The target is the nucleotidyltransferase domain-containing protein from Thermoprotei, and the site is a ridge of helix and loop with two chemical characters. Leu104, Leu116, Leu118, Leu122, Leu123 and Ile126, with Pro115 beside them, offer greasy surface that would rather be buried than wet. Around them stand many acids: Glu101, Glu106, Glu112, Glu119, Asp127 and Asp129. Lys120 and Arg130 are the basic exceptions. A binder therefore has to cover the leucines while giving the acids suitable partners, and one side chain often has to do both jobs.

Target sequence: MPLEIEIRERFRFYQLSWDEKDIVINRLGVELSRRNEILLAVIYGSFLREYPFRDIDVAVYIRGGIDPLDYKFDLDEALTDKLGYKVDTRILNYAPPWYIEKVLSEGRVILERIPLLLEKLLLKSIDEDRFLSPSTQYNLD

The binder was a 70-residue miniprotein that met this surface with two helices. In the starting model, helix 1 ran Phe9, Trp10, Val13, Tyr20, Ile24 and Lys27 along the target, while helix 2 contributed Arg40, Ile44, Leu48, Arg51 and Tyr55.

Starting binder: MTPLEQVIFWRDVLAERKQYKRIILAKLRAQGSGSKDRERTARIARLLTGRVAMYARKFAAAQRGYAASQ

Predicted complex (target, then binder):
């Protein structure tokens, strides 16, 4: 495959109305909801802006005991195939605290199976970013 | 869950959420107006405040469902 073709496919930009974006968000939510291991999903990045986007950035928090690298690549492929847009997922379970805080505070929640999970992750990420915080007050389990 | 169980569930969720609100507001007060972290903490407080409204709506919906089941 020529390099220029591969580059063009990787840097393709899309322009959607907010109504069209809502349809994509609803479809993404349905596809993610079929995966019981996904406990929280947050869409973020350029897709939520009024300018063109290249891919759909999605952060997920998954049930423990799953290899995050293999899971990410399998999930990216499955969602891209279903949606027709490139989906770039991030597994929040092992992301650095500053990244978790940014994504959860700036993104739009599209799936939440466990009430208060977002709040617990946010508060935990703030404490980990601010070293030596007493963890017992939050029960950082 | 039964309608009553849903009321109890969302009541307890809302109560725990209010505790998280108190925690973040205490952080904001401790930072004062001169802290470089204040804007970040205020953004988080706004997010969590909006989510209190969401959980309050869930609780209110559960209460209506229970009333309808009587």
């Amino acid at each position: 495959m020529p390099l220029e073709i591969e580059i063009r496919e990787r840097f393709r930009f899309y322009q959607l109305s907010w109504d069209e974006k809502d349809i994509v968000i609803n479809r993404l939510g349905v596809e993610l909801s079929r995966r019981n291991e996904i406990l929280l999903a947050v869409i973020y990045g350029s897709f939520l802006r009024e300018y063109p986007f290249r891919d759909i950035d999605v952060a997920v928090y998954i049930r423990g005991g799953i290899d995050p690298l293999d899971y990410k690549f399998d999930l990216d492929e499955a969602l891209t195939d279903k949606l027709g847009y490139k989906v770039d997922t991030r597994i929040l379970n092992y992301a650095p605290p500053w990244y978790i805080e940014k994504v959860l505070s700036e993104g739009r929640v599209i799936l939440e199976r466990i009430p208060l999970l977002l709040e617990k992750l946010l508060l935990k990420s703030i404490d980990e970013d601010r070293f030596l915080s007493p963890s017992t007050q939050y029960n950082l389990d | 869950m039964t309608p009553l169980e849903q009321v109890i569930f969302w009541r307890d969720v809302l109560a725990e959420r209010k505790q998280y609100k108190r925690i973040i507001l205490a952080k904001l007060r401790a930072q004062g107006s001169g802290s470089k972290d204040r804007e970040r903490t205020a953004r988080i407080a706004r997010l969590l405040t909006g989510r209190v409204a969401m959980y309050a709506r869930k609780f209110a919906a559960a209460q209506r469902g229970y009333a309808a089941s009587q």

The binding labels rest on scores given to the interfaces of predicted structures, so poses and outcomes alike were computed, not measured. Whether any of these designs really binds is unknown. Each round altered the best design so far, called the template.

**Round 1: positions 43 and 51**

The mutations were p.Arg43Phe and p.Arg51Thr, both in helix 2. Predicted binding was much weaker, and the template stayed as it was. In the template, Arg51 formed salt bridges with the target's Glu112 and Glu119 and lay against Leu118, while Arg43 only grazed Ser105 and Glu106. The mutant's pose was too uncertain to assign contacts to Phe43 or Thr51. The loss of two positive charges facing acids probably hurt, but the pair was not separated.

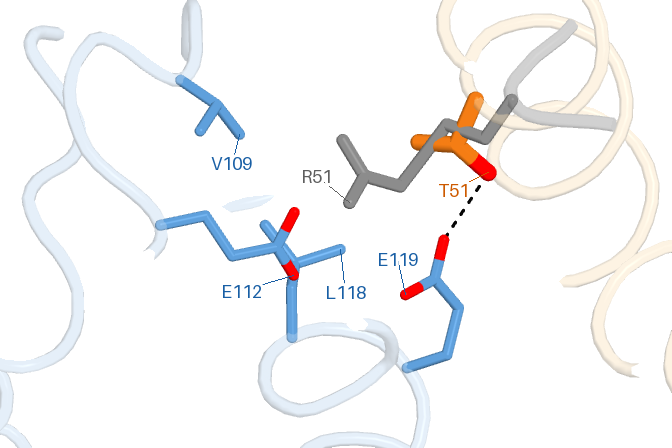
Close-up of p.Arg51Thr, with the old side chain in gray, the new one in orange and the target's Val109, Glu112, Leu118 and Glu119 in blue. Only one of the repeated predictions is pictured each time, with dashes for its possible hydrogen bonds; a bond that most other predictions lack is treated as absent in the text.

**Round 2: position 31**

The mutation was p.Gln31Arg, near the end of helix 1. The new design was superior by the score and became the template. Gln31 had made only slight contact with the target's Arg130; Arg31 formed a salt bridge with Glu101. Nearby, Ile24 now rested on Leu122, and Lys27 on Leu123 and Asp127. A likely reason is that a positive charge suits this acidic edge better than a neutral amide.

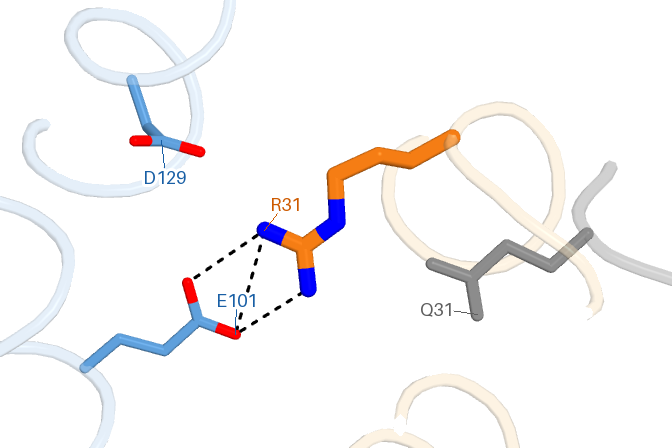
Close-up of p.Gln31Arg, with the old binder laid onto the new pose and the target's Glu101 and Asp129 drawn.

**Round 3: positions 40 and 43**

Helix 2 received p.Arg40Ala and p.Arg43Glu. Together they were predicted to be strongly deleterious, so the template was kept. Arg40 had lain along the target's Glu101, and Ala40 reached nothing steadily. Arg43 had been in light contact with Ser105 and Glu106; Glu43 put a negative charge close to the negative Glu106. Repulsion there may explain part of the drop, though the round cannot divide the blame.

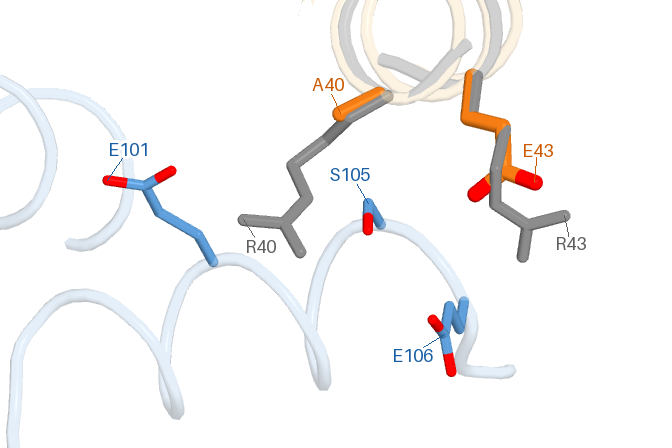
Close-up of p.Arg43Glu and p.Arg40Ala, with the target's Glu101, Ser105 and Glu106 drawn.

**Round 4: position 40**

Here p.Arg40Thr was tested alone. Predicted binding was essentially unchanged, and the template was not replaced. Thr40 kept only a light touch on the target's Glu101 and Ser105, where Arg40 had lain against Glu101, and Arg51 lost its packing against Glu119. Position 40 therefore seemed tolerant, perhaps because Arg40 held no salt bridge in this template. That casts some suspicion on Glu43 in the previous round, without proving it.

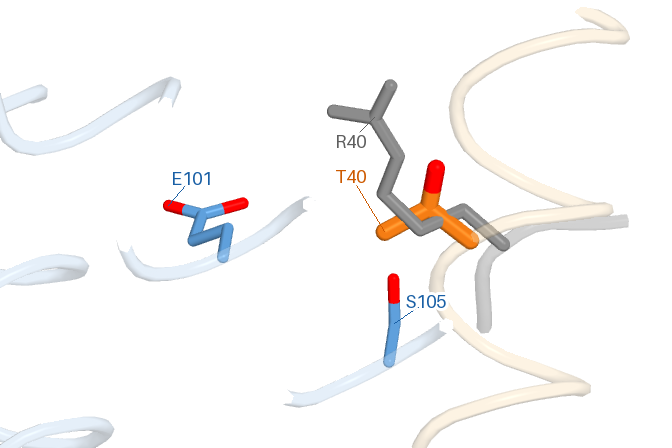
Close-up of p.Arg40Thr, with the target's Glu101 and Ser105 drawn.

**Round 5: positions 23 and 48**

This round joined p.Ile23Met in helix 1 to p.Leu48Arg in helix 2. Predicted binding was reduced, and the template held. Met23 still covered the target's Leu123, as Ile23 had. Arg48 lay against Leu122, where Leu48 had only skimmed Glu119 and Leu122. Elsewhere, Arg40 exchanged its packing on Glu101 for a salt bridge, and Tyr55 gained a hydrogen bond to Glu112. These contacts do not explain the loss.

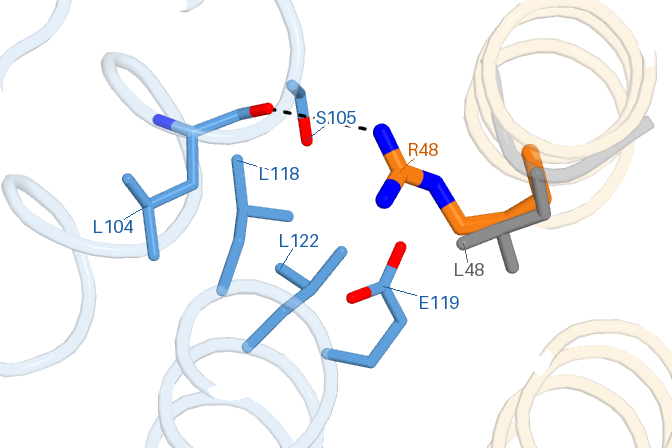
Close-up of p.Leu48Arg, with the target's Leu104, Ser105, Leu118, Glu119 and Leu122 drawn.

**Round 6: positions 43 and 45**

Helix 2 took p.Arg43Lys and p.Ala45Asp. The pair was predicted to be beneficial and was carried forward as the new template. Lys43 settled against the target's Ser105 and formed a salt bridge with Glu106, both of which Arg43 had merely brushed. Position 45 had no steady target contact before or after. Arg40 also gained a salt bridge with Glu101, while Arg31 lost its own to that residue. The firmer charge pairing at Glu106 may have helped, but Asp45 was never tested apart from Lys43.

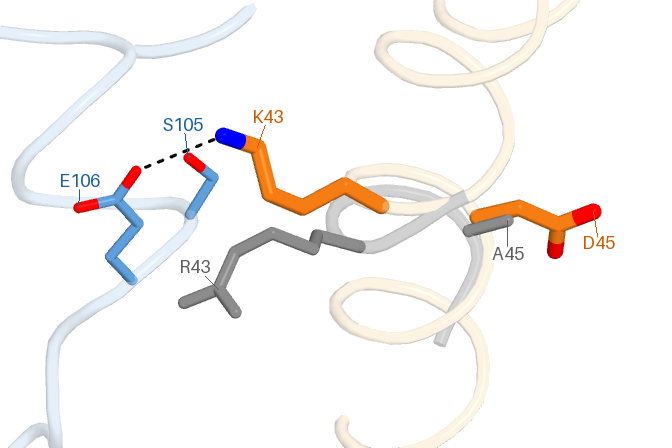
Close-up of p.Arg43Lys and p.Ala45Asp, with the target's Ser105 and Glu106 drawn.

**Round 7: positions 43 and 48**

The mutations were p.Lys43Leu and p.Leu48Tyr, again in helix 2. The design was far inferior by the score, so the template remained. Leu43 gave up the salt bridge with the target's Glu106 and kept only faint contact there. Tyr48 covered Glu119 as well as Leu122, which Leu48 had already covered. Arg40 even picked up a salt bridge with Glu106, and Arg31 one with Glu101. The contacts do not account for so large a fall.

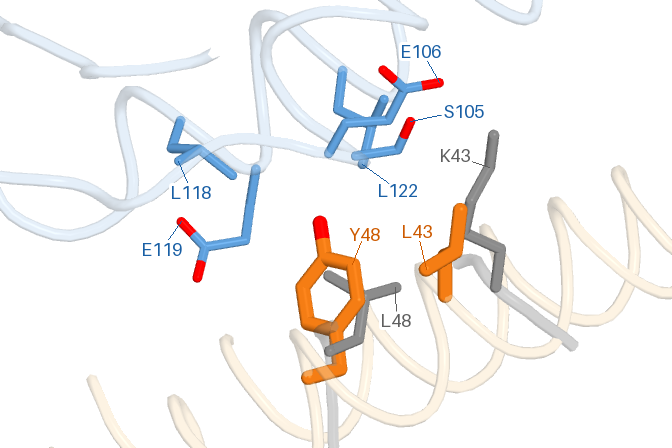
Close-up of p.Leu48Tyr and p.Lys43Leu, with the target's Ser105, Glu106, Leu118, Glu119 and Leu122 drawn.

**Round 8: positions 16 and 28**

Helix 1 received p.Glu16Asp and p.Leu28Phe. Predicted binding was weaker, and the template was retained. Asp16 still sat against the target's Leu116, as Glu16 had. Phe28 spread from Ile126 onto Glu101 and Leu122, yet Ile23 lost Leu123 and Lys43 lost its packing against Ser105. The larger ring may have disturbed its neighbors, so more contact at one position need not mean a better interface.

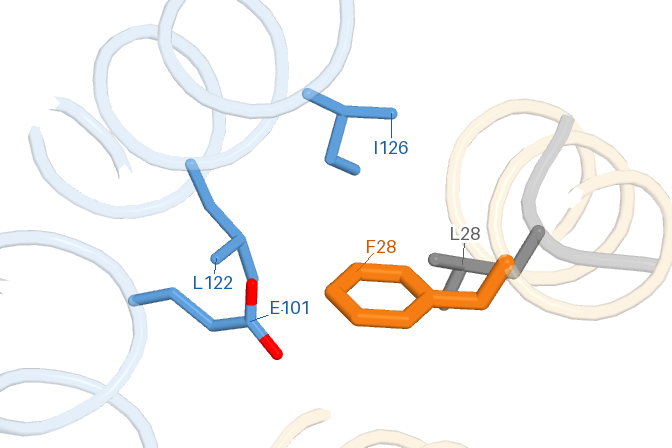
Close-up of p.Leu28Phe, with the target's Glu101, Leu122 and Ile126 drawn.

**Round 9: positions 16 and 51**

Now p.Glu16Lys in helix 1 was paired with p.Arg51Glu in helix 2. The combination was predicted to be deleterious, and the template stood. Lys16 kept its place against the target's Leu116. Arg51's salt bridges with Glu112 and Glu119 vanished, and Glu51 sat near Glu112 with the same charge, though still against Leu118. Arg17 formed a new salt bridge with Glu112, but Lys43 lost its own with Glu106. Reversed charge at position 51 is a plausible cause, not an isolated one.

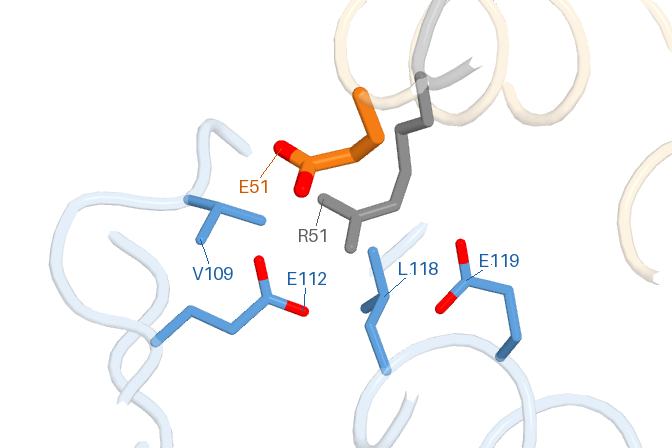
Close-up of p.Arg51Glu, with the target's Val109, Glu112, Leu118 and Glu119 drawn.

**Round 10: position 51**

The single mutation was p.Arg51His. Predicted binding was much weaker, leaving the template in place. His51 lay against the target's Val109 and Leu118 and made a hydrogen bond to Glu119, but both of Arg51's salt bridges were gone. Arg17 bonded to Glu112 instead, without rescuing the score. Histidine is shorter than arginine and mostly uncharged at neutral pH, which probably suits these acids less well. That does not explain why it fell further than the pair containing Glu51.

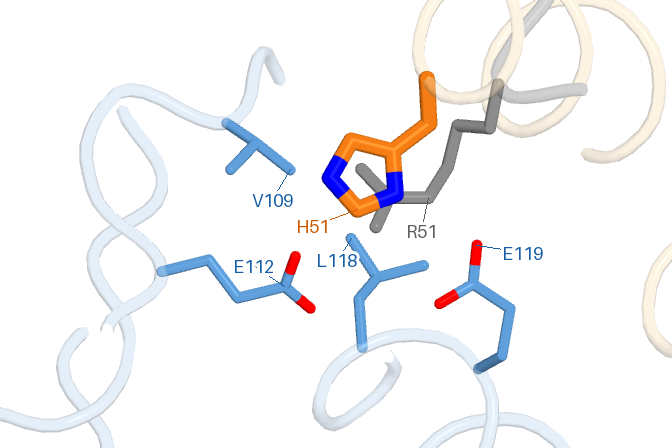
Close-up of p.Arg51His, with the target's Val109, Glu112, Leu118 and Glu119 drawn.

**Round 11: position 20**

In the middle of helix 1, p.Tyr20Lys was tried by itself. By the score it was far inferior, and the template did not change. Tyr20 had spanned the target's Leu116, Glu119, Lys120 and Leu123; Lys20 kept only Glu119. The likeliest reason is that a charged, flexible chain covers leucines poorly, even with an acid close by.

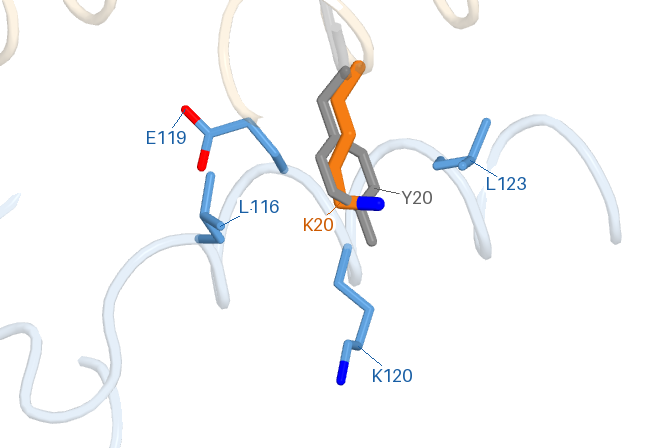
Close-up of p.Tyr20Lys, with the target's Leu116, Glu119, Lys120 and Leu123 drawn.

**Round 12: position 28**

The mutation was p.Leu28Ile, in helix 1. Predicted binding was reduced, so the template was kept. Both residues rested on the target's Ile126, and the only other change listed was that Val13 lost Pro115. Leucine and isoleucine match in size and greasiness, so a difference in shape may matter, but the contacts give little direct evidence.

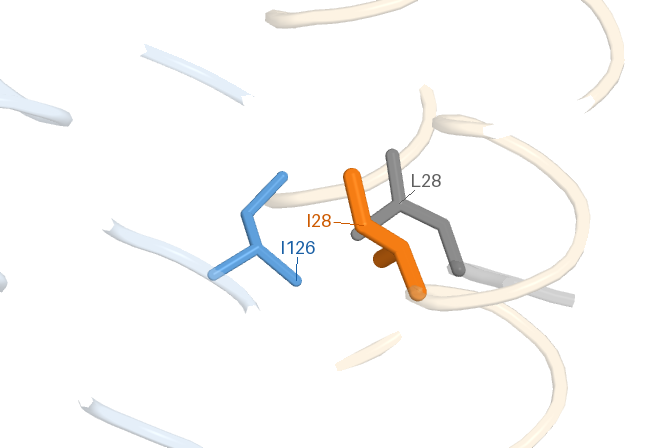
Close-up of p.Leu28Ile, with the target's Ile126 drawn.

**Round 13: positions 9 and 31**

The two ends of helix 1 were altered by p.Phe9Val and p.Arg31Gly. Predicted binding was weaker, and the template persisted. Phe9's slight contact with the target's Pro115 disappeared, as did Val13's packing there. The side chain of Arg31 had hydrogen-bonded to the backbone of Ile126 and lain against Arg130; Gly31 only just met Arg130. Glycine has no side chain to replace those contacts, which may have contributed.

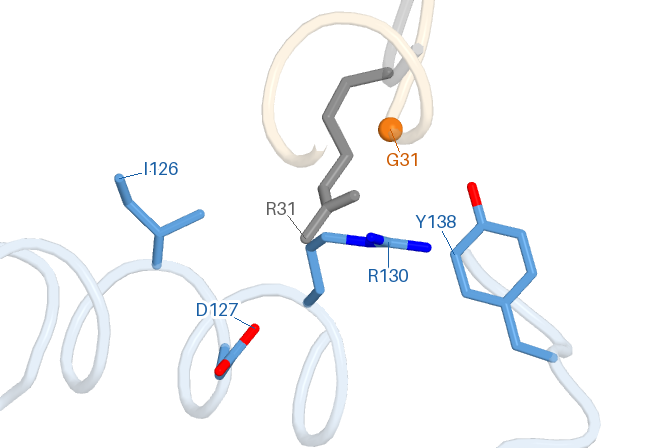
Close-up of p.Arg31Gly, with the target's Ile126, Asp127, Arg130 and Tyr138 drawn.

**Round 14: positions 23 and 47**

The pair was p.Ile23Arg in helix 1 and p.Leu47Asn in helix 2. It was predicted to be severely deleterious, and the template went on unaltered. Ile23 had covered the target's Leu123, which Arg23 scarcely met. Asn47's side chain gained hydrogen bonds to the backbone of Leu104, Ser105 and Gly107, where Leu47 had made loose contact. Meanwhile Ile44 and Leu48 both lost Leu122. Polar groups placed among leucines probably cost more than the new hydrogen bonds returned.

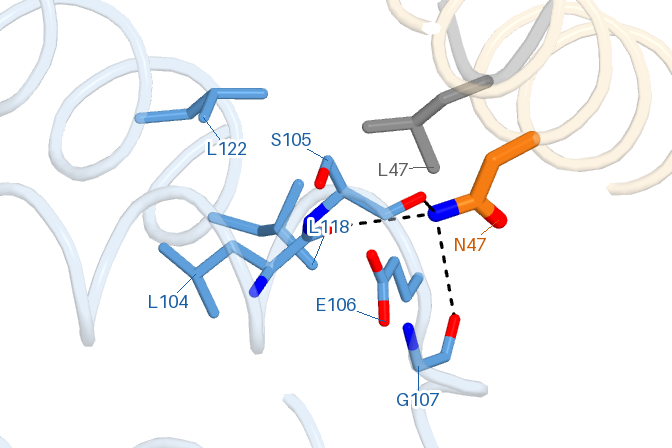
Close-up of p.Leu47Asn, with the target's Leu104, Ser105, Glu106, Gly107, Leu118 and Leu122 drawn.

**Round 15: positions 47 and 48**

Helix 2 took p.Leu47Val and p.Leu48Ile. The result was inferior by the score, and the template was not displaced. Val47 rested on the target's Ser105, whereas Leu47 had loosely touched Leu104, Ser105, Leu118 and Leu122. Ile48 thinned the contact with Leu122, and Ile44 lost that leucine too. Both changes kept greasy side chains, so the weaker cover over Leu122 is the likelier reason.

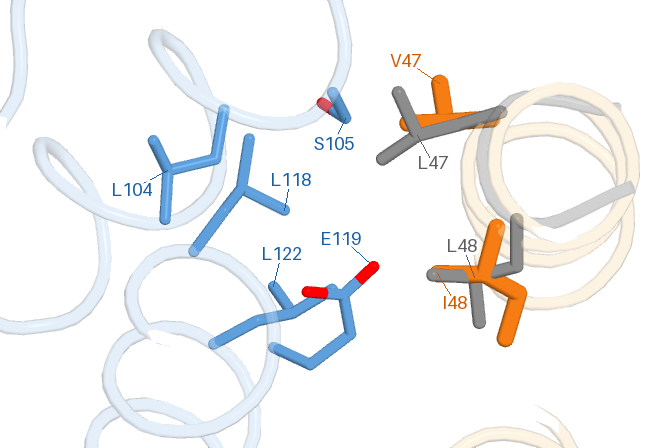
Close-up of p.Leu47Val and p.Leu48Ile, with the target's Leu104, Ser105, Leu118, Glu119 and Leu122 drawn.

**Round 16: positions 43 and 51**

Helix 2 was given p.Lys43Arg and p.Arg51Gln. Predicted binding was reduced, and the template survived. Arg43 stayed against the target's Ser105 but lost Lys43's salt bridge with Glu106. Gln51 kept Leu118 and hydrogen-bonded to Glu112, replacing Arg51's two salt bridges. Neutral glutamine probably answers the paired acids less fully, though both positions changed.

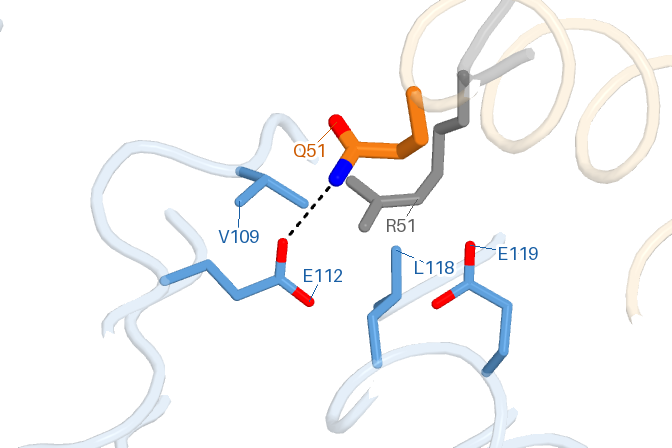
Close-up of p.Arg51Gln, with the target's Val109, Glu112, Leu118 and Glu119 drawn.

**Round 17: positions 17 and 20**

Helix 1 received p.Arg17Gly and p.Tyr20Leu. Predicted binding was much stronger, and this design became the template. Arg17 had packed against the target's Leu116 and Glu119 and formed a salt bridge with Glu119; Gly17 just touched Leu116. Leu20 kept Leu116 and Glu119 but gave up Lys120 and Leu123. In return, Val13 met Leu116, Glu16 formed a salt bridge with Lys120, and Tyr55's side chain hydrogen-bonded to the backbone of Leu116. Smaller side chains may have let these neighbors settle, but the two mutations were not separated.

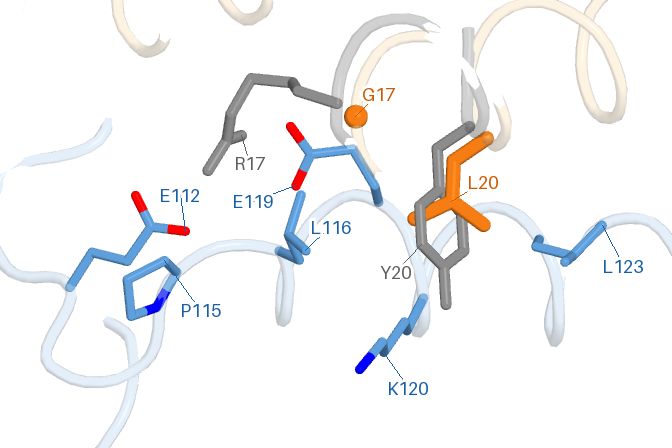
Close-up of p.Tyr20Leu and p.Arg17Gly, with the target's Glu112, Pro115, Leu116, Glu119, Lys120 and Leu123 drawn.

**Round 18: positions 16 and 44**

The mutations were p.Glu16Gln in helix 1 and p.Ile44Met in helix 2. Together they were predicted to be neutral, and the template was left alone. Gln16 stayed against the target's Leu116 but lost the salt bridge with Lys120. Met44 kept Leu122 and exchanged Glu101 for Ser105. Arg40 also lost its salt bridge with Glu101. Retained greasy contact may have cushioned these losses.

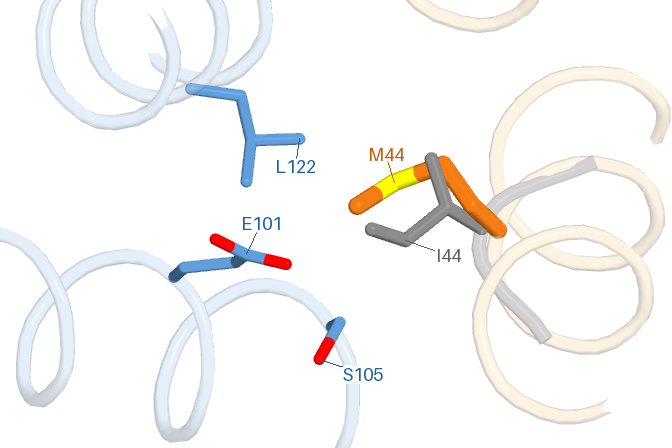
Close-up of p.Ile44Met, with the target's Glu101, Ser105 and Leu122 drawn.

**Round 19: positions 9 and 43**

This round combined p.Phe9Gln in helix 1 with p.Lys43Leu in helix 2. Predicted binding was about the same, and the template was not replaced. Gln9 lost Phe9's contact with the target's Pro115. Leu43 kept Ser105 but not Lys43's salt bridge with Glu106. Arg40 formed a salt bridge with Glu106 and a hydrogen bond to Ser105, which may have compensated, while Arg31 lost its salt bridge with Asp129.

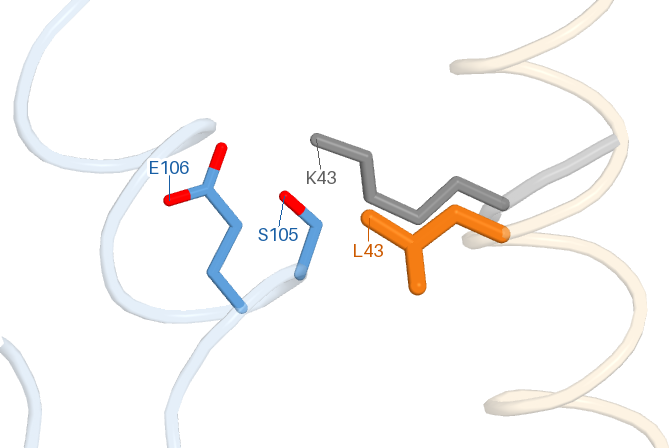
Close-up of p.Lys43Leu, with the target's Ser105 and Glu106 drawn.

The best design overall was therefore the one from Round 17. It carried p.Arg17Gly, p.Tyr20Leu, p.Gln31Arg, p.Arg43Lys and p.Ala45Asp, and its predicted binding was much stronger than the starting binder's.

Final binder: MTPLEQVIFWRDVLAEGKQLKRIILAKLRARGSGSKDRERTAKIDRLLTGRVAMYARKFAAAQRGYAASQ

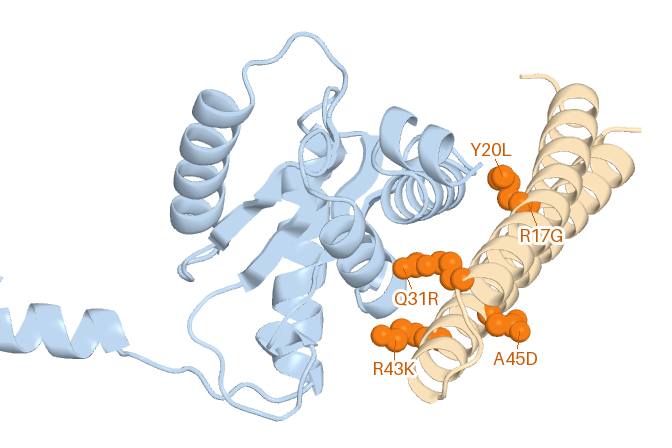
The whole final complex, with the target in pale blue, the binder in pale orange and the side chains that differ from the start as orange spheres.

**What this target wants from a binder**

The predictions favor a greasy center flanked by positive charge. At position 20, an apolar side chain over the target's Leu116 is favored and lysine is to be avoided; leucine's advantage over tyrosine was seen only alongside Gly17. Position 28 favors leucine over isoleucine, and probably over phenylalanine. Positions 23, 47 and 48 are best left as isoleucine, leucine and leucine, since every pair that altered them ranked lower, though no single mutation was isolated there.

Arginine at position 51 has the most consistent support. It faces Glu112 and Glu119 while covering Leu118, and threonine, glutamate, histidine and glutamine all ranked lower, histidine on its own. Arginine at position 31 is favored over glutamine, and probably over glycine. At position 43, lysine opposite Glu106 is a sound choice and glutamate a risky one, but leucine gave mixed results in its two pairs.

Some positions seem more forgiving. Threonine was tolerated at 40, and the pairs containing Gln9, or Gln16 with Met44, changed little. Finally, new salt bridges should not be counted as success by themselves: several lower-ranked designs gained them while losing better-placed contacts elsewhere.